Q: The target is transcription elongation factor SPT4 from Ceraceosorus: MSLKKEGKALRACKGCLFLQKGSEFMAKGCPNCEDVLQMQQSRDAVEDYTTTQFEGGAAIISPRESWVARFMRLDRKIPGMYAMSCSAKLPAEKQAQLDGTA

The starting minibinder is: GRRMIIYAEKNGYLFRFELEIDPEEVDAEELYRSIVRRYRRRVRELGLSPDAPPAPPLPPGEVVEIVKPDPDKPPFPFPPQ

In silico complex, binder last:
């Protein structure tokens, strides 16, 4: 197999739970978190800030009008597929930066 | 494949889809679009649109739960912990 299996596997962003393949995180970054997590073209960032260990899924269709999105704190994120939960956490400084409204 | 439970919600109608998905092969964009199509079909079939016909019985593996949104409680019907 010429492709890396982790590149094909669905991964959840640890910052926002967005689901896409590892190769898509590599190519496009995280659509919500890229300013902080800088995954584009960085295998280390993809490996550090995403995980294959997630549970469930939610299709967030109308984030600003969705009870599910509001409960998951996704009401300001892009529509798409998200994991329902993920036990893996970002480093505290990265989490603070993402939460960081200054 | 692996069994994956996927939720979609609008206007207090929580749709629960049990799908067989291979996390190592699935394209998340295609999965999302498939779920959106299923959601839109169900909204129409259940009469949640003024032009929709009466709702047919749900096929196996698709469940619609009508829940009142409560921002202080989880939206999921799965067991509390």

A: All structures and binding effects described here are computed predictions, not laboratory measurements.

Q: What happens with the binder edits Tyr7Glu, Glu9Gln and Phe76Val?

A: Tyr7 pairs its backbone with target Gly57 and Ala59 and, like Phe76, touches target Met84. Glu9 hydrogen-bonds to target Ser66 and the backbone of Trp67 and Val68. The candidate is a far poorer predicted binder, with no reliable placement. Losing aromatic packing, a charged hydrogen-bond acceptor or both may be responsible.

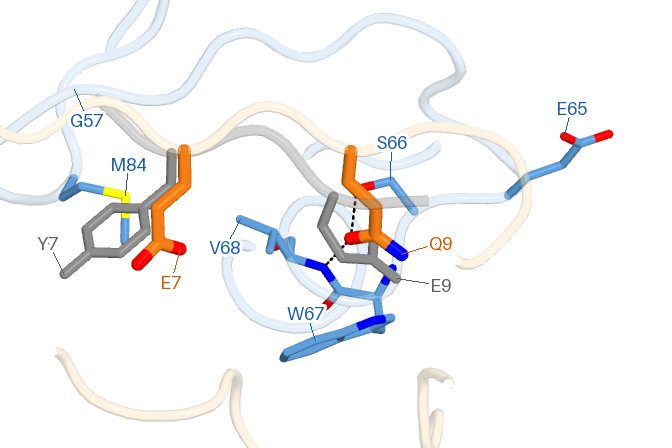
Glu9Gln and Tyr7Glu, with old side chains gray, new ones orange, and target residues including Ser66, Trp67 and Met84 blue. Throughout, dashed lines are the polar contacts of just the one model drawn; the description keeps to bonds found in a majority of the models.

Q: And Pro23Val, Lys73Ile and Phe76Ile?

A: Pro23 makes a backbone hydrogen bond with target Leu10, Lys73 grazes target Trp67 and Phe71, and Phe76 meets target Met84. The edits are predicted to be harmful. The binder's position becomes uncertain, leaving the cause unclear.

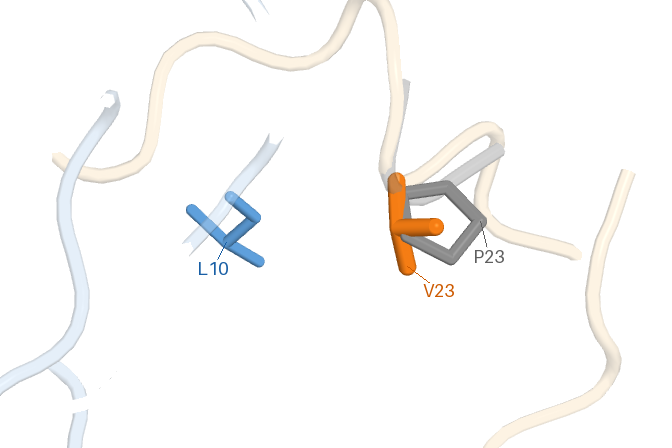
Pro23Val beside target Leu10.

Q: What about Glu20Val, Tyr32Lys and Pro69Leu?

A: Glu20 has no lasting contact, and Pro69 rests on target Trp67. Helix residue Tyr32 covers target Ala59, Pro79, Gly80 and Met81 and hydrogen-bonds to Ile60's backbone. This is a better predicted binder and becomes the running best. Lys32 lies against target Ile61, Gly80 and Met81, Leu69 keeps Trp67, and Val20 stays free. Binder Arg2 and Ala28 gain contacts, while Val67 and Asp70 lose theirs. Lysine's flexible hydrocarbon stem may let the helix settle, though no edit is isolated.

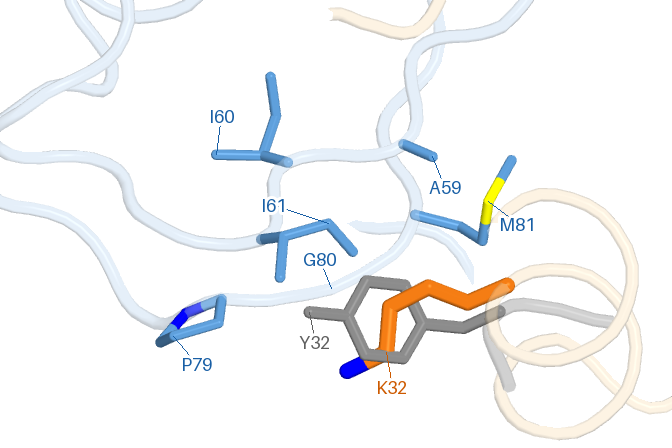
Tyr32Lys among target Ala59, Ile61, Gly80 and Met81.

Q: From there, what do Ile5Thr, Leu31Val and Lys32Arg do?

A: Ile5 pairs with target Gly57, while Leu31 and Lys32 share target Met81. The edits are predicted to destabilize the complex greatly, and no dependable arrangement emerges. Valine's poor fit in helices could contribute.

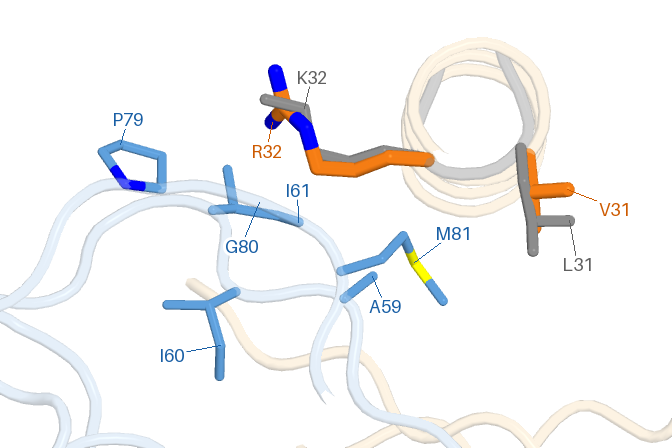
Lys32Arg and Leu31Val near target Ile61 and Met81.

Q: How do Ile6Val, Glu25Leu and Gln81Glu fare?

A: Strand residue Ile6 presses on target Gly57 and Met81, Glu25 skims target Lys8 and Lys21, and Gln81 has no stable partner. The combination is predicted to be very damaging. Without a trustworthy placement, weaker packing from the shorter valine is only a guess.

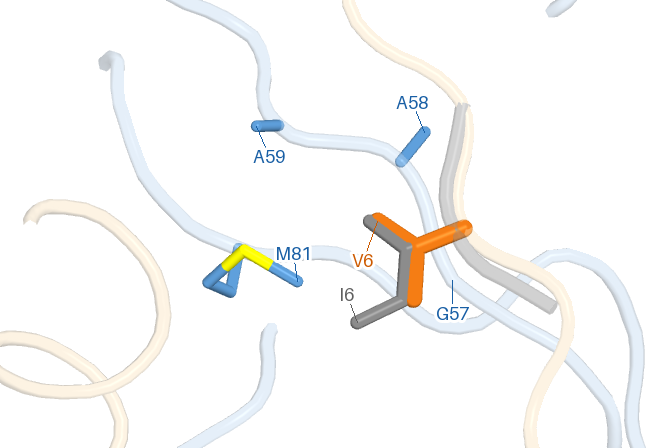
Ile6Val facing target Gly57 and Met81.

Q: And Pro23Arg, Phe78Leu and Gln81His?

A: Pro23 bonds to target Leu10, Phe78 nestles among target Trp67, Val68, Phe71 and Met84, and Gln81 is free. This candidate is a much poorer predicted binder and finds no clear docking position. Leucine may fill that hydrophobic patch less well.

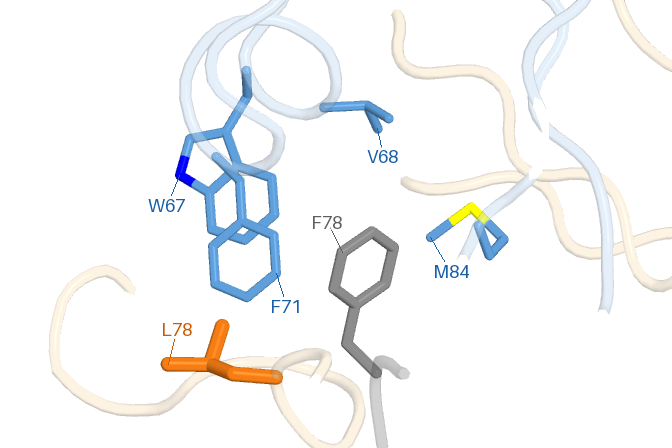
Phe78Leu, laid onto the earlier design's pose, near target Trp67, Val68, Phe71 and Met84.

Q: What if Ile6Val comes with Glu18Val and Pro23Asp?

A: Ile6 touches target Gly57 and Met81, Pro23 holds target Leu10, and Glu18 lacks a steady partner. The set is predicted to be very harmful. The binding geometry is unresolved, but the recurrence of Ile6Val makes it a suspect.

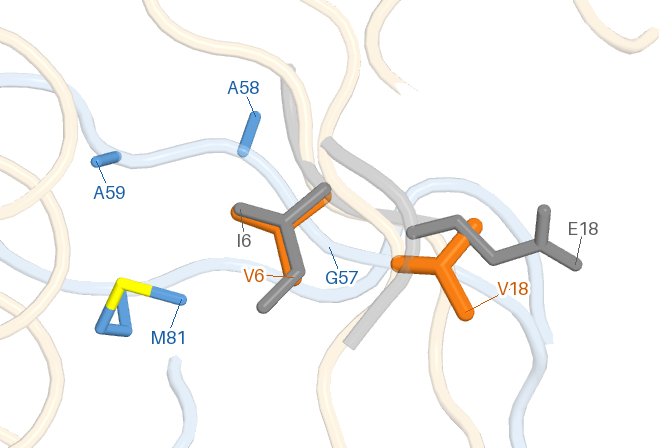
Ile6Val and Glu18Val, with target Gly57 and Met81.

Q: What about Gly1Pro, Arg42Tyr and Pro57Ala?

A: None of these positions consistently touches the target. The edits are predicted to be advantageous and join the running best. The new residues also stay off the interface, although binder Phe78 gains target Met72. Any benefit is presumably indirect.

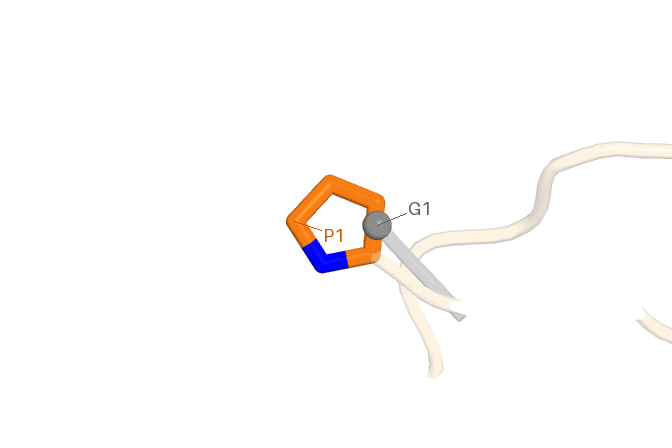
Gly1Pro, with no target residue close enough to draw.

Q: And Ala8Leu, Leu14Val and Lys32Ala?

A: Ala8 brushes target Ala59, Leu14 brushes target Val68, and Lys32 spans target Ile61, Gly80 and Met81. The result is a poorer predicted binder. Leu8 and Val14 remain marginal, Ala32 keeps only Met81, and binder Ile35 loses target Ala59, suggesting a less well supported helix.

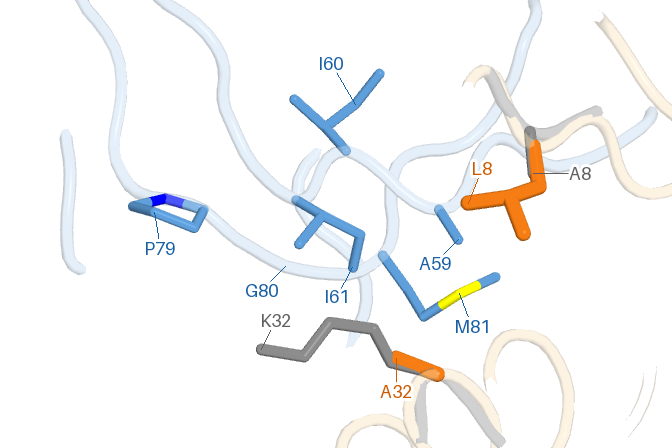
Lys32Ala and Ala8Leu near target Ala59, Ile61 and Met81.

Q: What comes of Glu24Arg, Glu25Pro and Pro74Leu?

A: These loop glutamates lightly contact target Lys5, Lys8, Ala9 and Lys21, while Pro74 leans on target Phe71. The edits are predicted to strongly destabilize the complex, leaving no convincing placement. Replacing negative charge with positive near those lysines plausibly contributes.

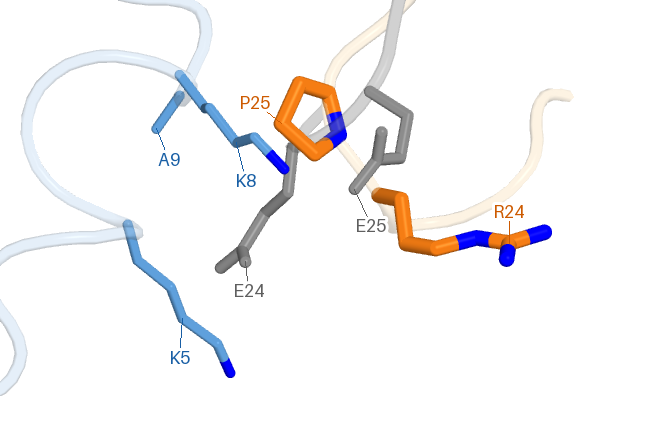
Glu25Pro and Glu24Arg, laid onto the earlier design's pose, near target Lys5, Lys8 and Ala9.

Q: How about Ile6Phe, Pro71Met and Phe78Ile?

A: On the target, Ile6 meets Gly57 and Met81, Pro71 meets Trp67, and Phe78 meets Val68, Phe71, Met72 and Met84. The edits are predicted to be tolerated, but the running best stays unchanged. Phe6 and Met71 retain their predecessors' contacts, whereas Ile78 keeps only Phe71. New packing by binder Met4, Tyr7 and Ile35 may compensate.

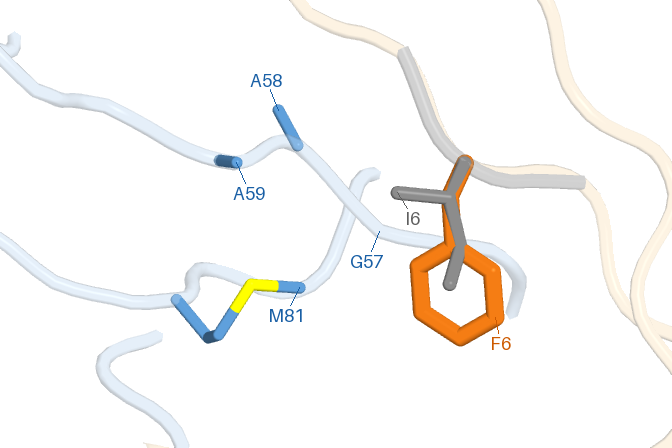
Ile6Phe against target Gly57 and Met81.

Q: And Ile6Val and Pro23Asp with Lys32Phe?

A: Ile6 and Lys32 both touch target Met81, and Pro23 bonds to target Leu10. This combination is predicted to be severely damaging. Val6 keeps its contacts and Phe32 reaches more widely, but Asp23 loses the bond, as does binder Glu9 with target Val68. The ring may nudge the binder off its anchors.

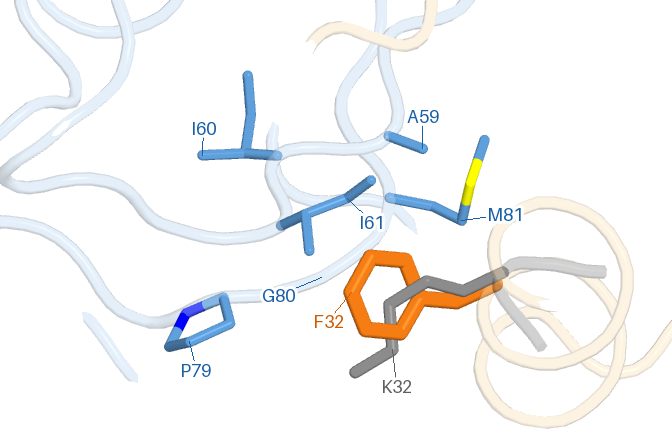
Lys32Phe among target Ala59, Ile61, Pro79 and Met81.

Q: What do Glu9Arg, Glu29Arg and Lys32Leu do?

A: Glu9 grips target Ser66 through Val68, Glu29 grazes target Gly80, and Lys32 lies alongside. The candidate is a far poorer predicted binder, and it shifts position. Arg9 loses the hydrogen bonds, Arg29 approaches the likewise positive target Lys28, and Leu32 trades target Ile61 for Ala59. Arginine's side chain cannot accept bonds from backbone amides, which probably matters here.

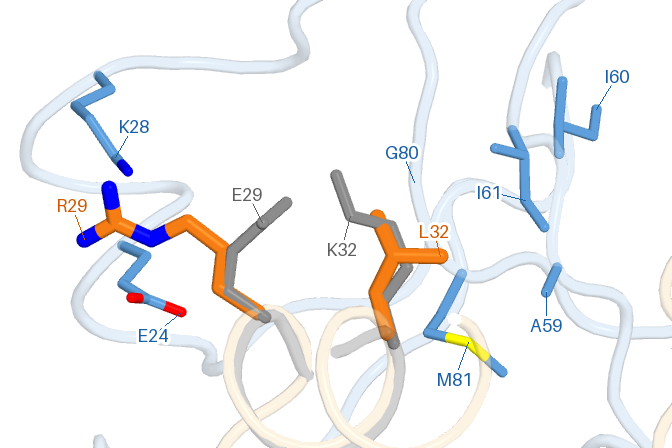
Lys32Leu and Glu29Arg near target Lys28, Ala59 and Met81.

Q: What about Ser49Thr, Pro54Glu and Val63Lys?

A: All sit in loops without persistent target contact. The edits are predicted to stabilize the complex and are carried into the running best. The replacements gain no partners, and binder Phe78 loses target Met72, so contacts do not explain the improvement.

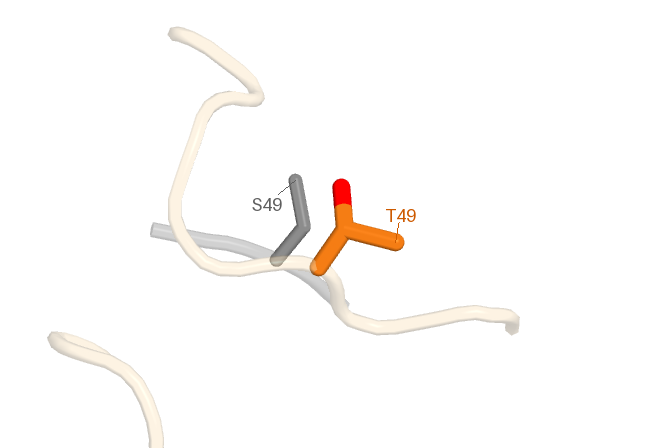
Ser49Thr, with no target residue near enough to show.

Q: And Arg2Phe, Ala28Val and Leu31Phe?

A: Arg2 hydrogen-bonds to target Phe54's backbone, while Ala28 and Leu31 flank target Met81. Together the edits are predicted to be highly harmful, with no reliable docking. A lost bond or crowding around Met81 could be the cause.

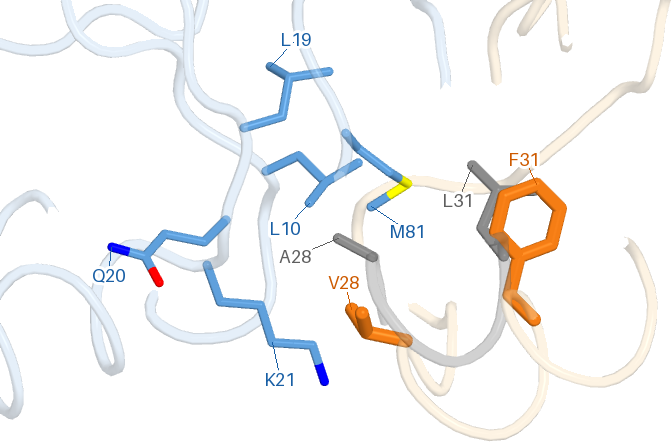
Ala28Val and Leu31Phe near target Leu10, Leu19 and Met81.

Q: How do Ala28Phe, Lys32Trp and Phe78Leu fare?

A: Ala28 and Lys32 contact target Met81, and Phe78 now touches target Phe71 and Met84. This is a much poorer predicted binder. Phe28 adds target Leu10, Leu19 and Gln20, and Trp32 adds Ala59 and Pro79, but binder Ile35 loses Ala59 and Leu78 loses Met84. The bulky rings may displace existing packing.

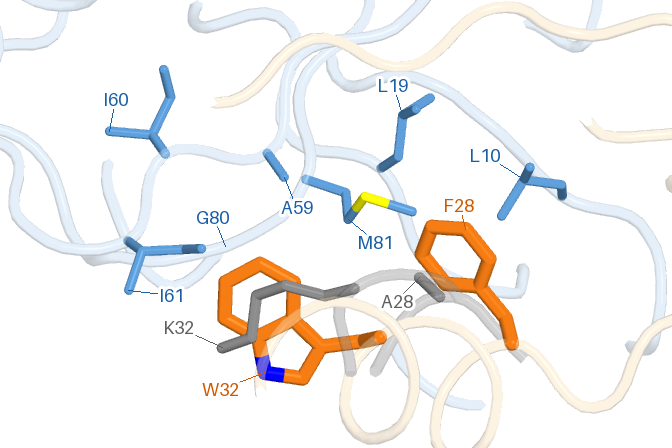
Lys32Trp and Ala28Phe beside target Leu10, Leu19, Ala59 and Met81.

Q: What happens with Ile5Pro, Pro23Asp and Phe76Leu?

A: Ile5 and Pro23 make backbone bonds to target Gly57 and Leu10 respectively, while Phe76 now lacks steady contact. The edits are predicted to be harmless, though they are not kept. Both bonds survive, Pro5 adds target Gly56, and Leu76 stays free. Because these bonds use the backbone, they probably allow some side-chain freedom.

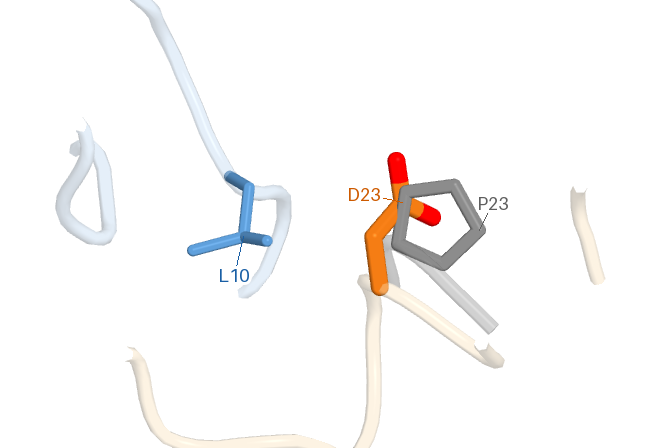
Pro23Asp beside target Leu10.

Q: And Ile6Val, Ala28Leu and Lys32Tyr?

A: The old residues all converge on target Met81. The edits are predicted to be very damaging. Val6 keeps its contacts, Leu28 reaches target Leu10 and Leu19, and Tyr32 bonds to target Ile60's backbone. However, binder Leu31 loses Met81 and Leu69 loses target Trp67, again suggesting that added bulk disturbs the fit.

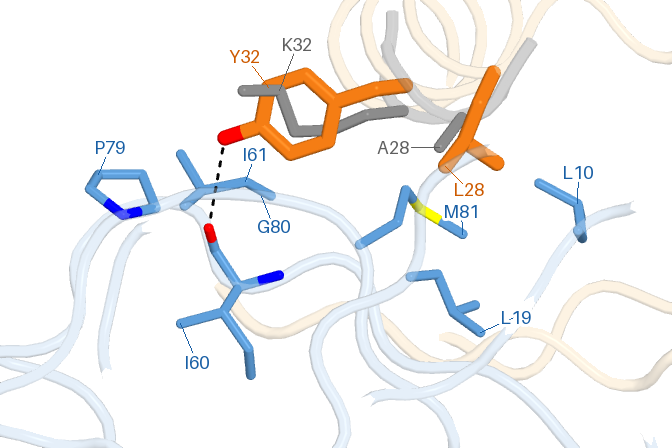
Lys32Tyr and Ala28Leu near target Leu10, Leu19, Ile60 and Met81.

Q: Which design is best overall?

A: It combines Glu20Val, Tyr32Lys, Pro69Leu, Gly1Pro, Arg42Tyr, Pro57Ala, Ser49Thr, Pro54Glu and Val63Lys. It is a far better predicted binder than the start, with a confidently modelled interface. Its sequence is: PRRMIIYAEKNGYLFRFELVIDPEEVDAEELKRSIVRRYRRYVRELGLTPDAPEAPALPPGEKVEIVKLDPDKPPFPFPPQ

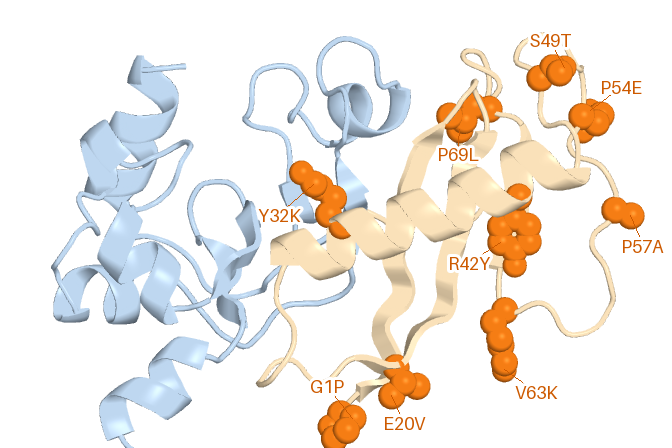
The final complex, with the target pale blue, the binder pale orange, and side chains differing from the start as orange spheres.

Q: What does this target want from a binder?

A: The predictions favor a strand whose positions 5 and 7 pair with target Gly57 and Ala59, with isoleucine or phenylalanine at 6 and glutamate at 9 to hydrogen-bond to target Ser66 through Val68. In the binder helix, they favor small Ala28, hydrophobic Leu31 and slender Lys32 around target Met81. Hydrophobic loop residues at 69, 75 and 78 cover target Trp67, Phe71 and Met84, while binder Glu24 forms a salt bridge with target Lys5.

They disfavor valine at 6, replacing Glu9 or Lys32, enlarging Ala28, and placing arginine near target lysines. Since edits always come in groups, these preferences are inferences, but bulkier side chains that touch more of the target do not by themselves make a better predicted binder.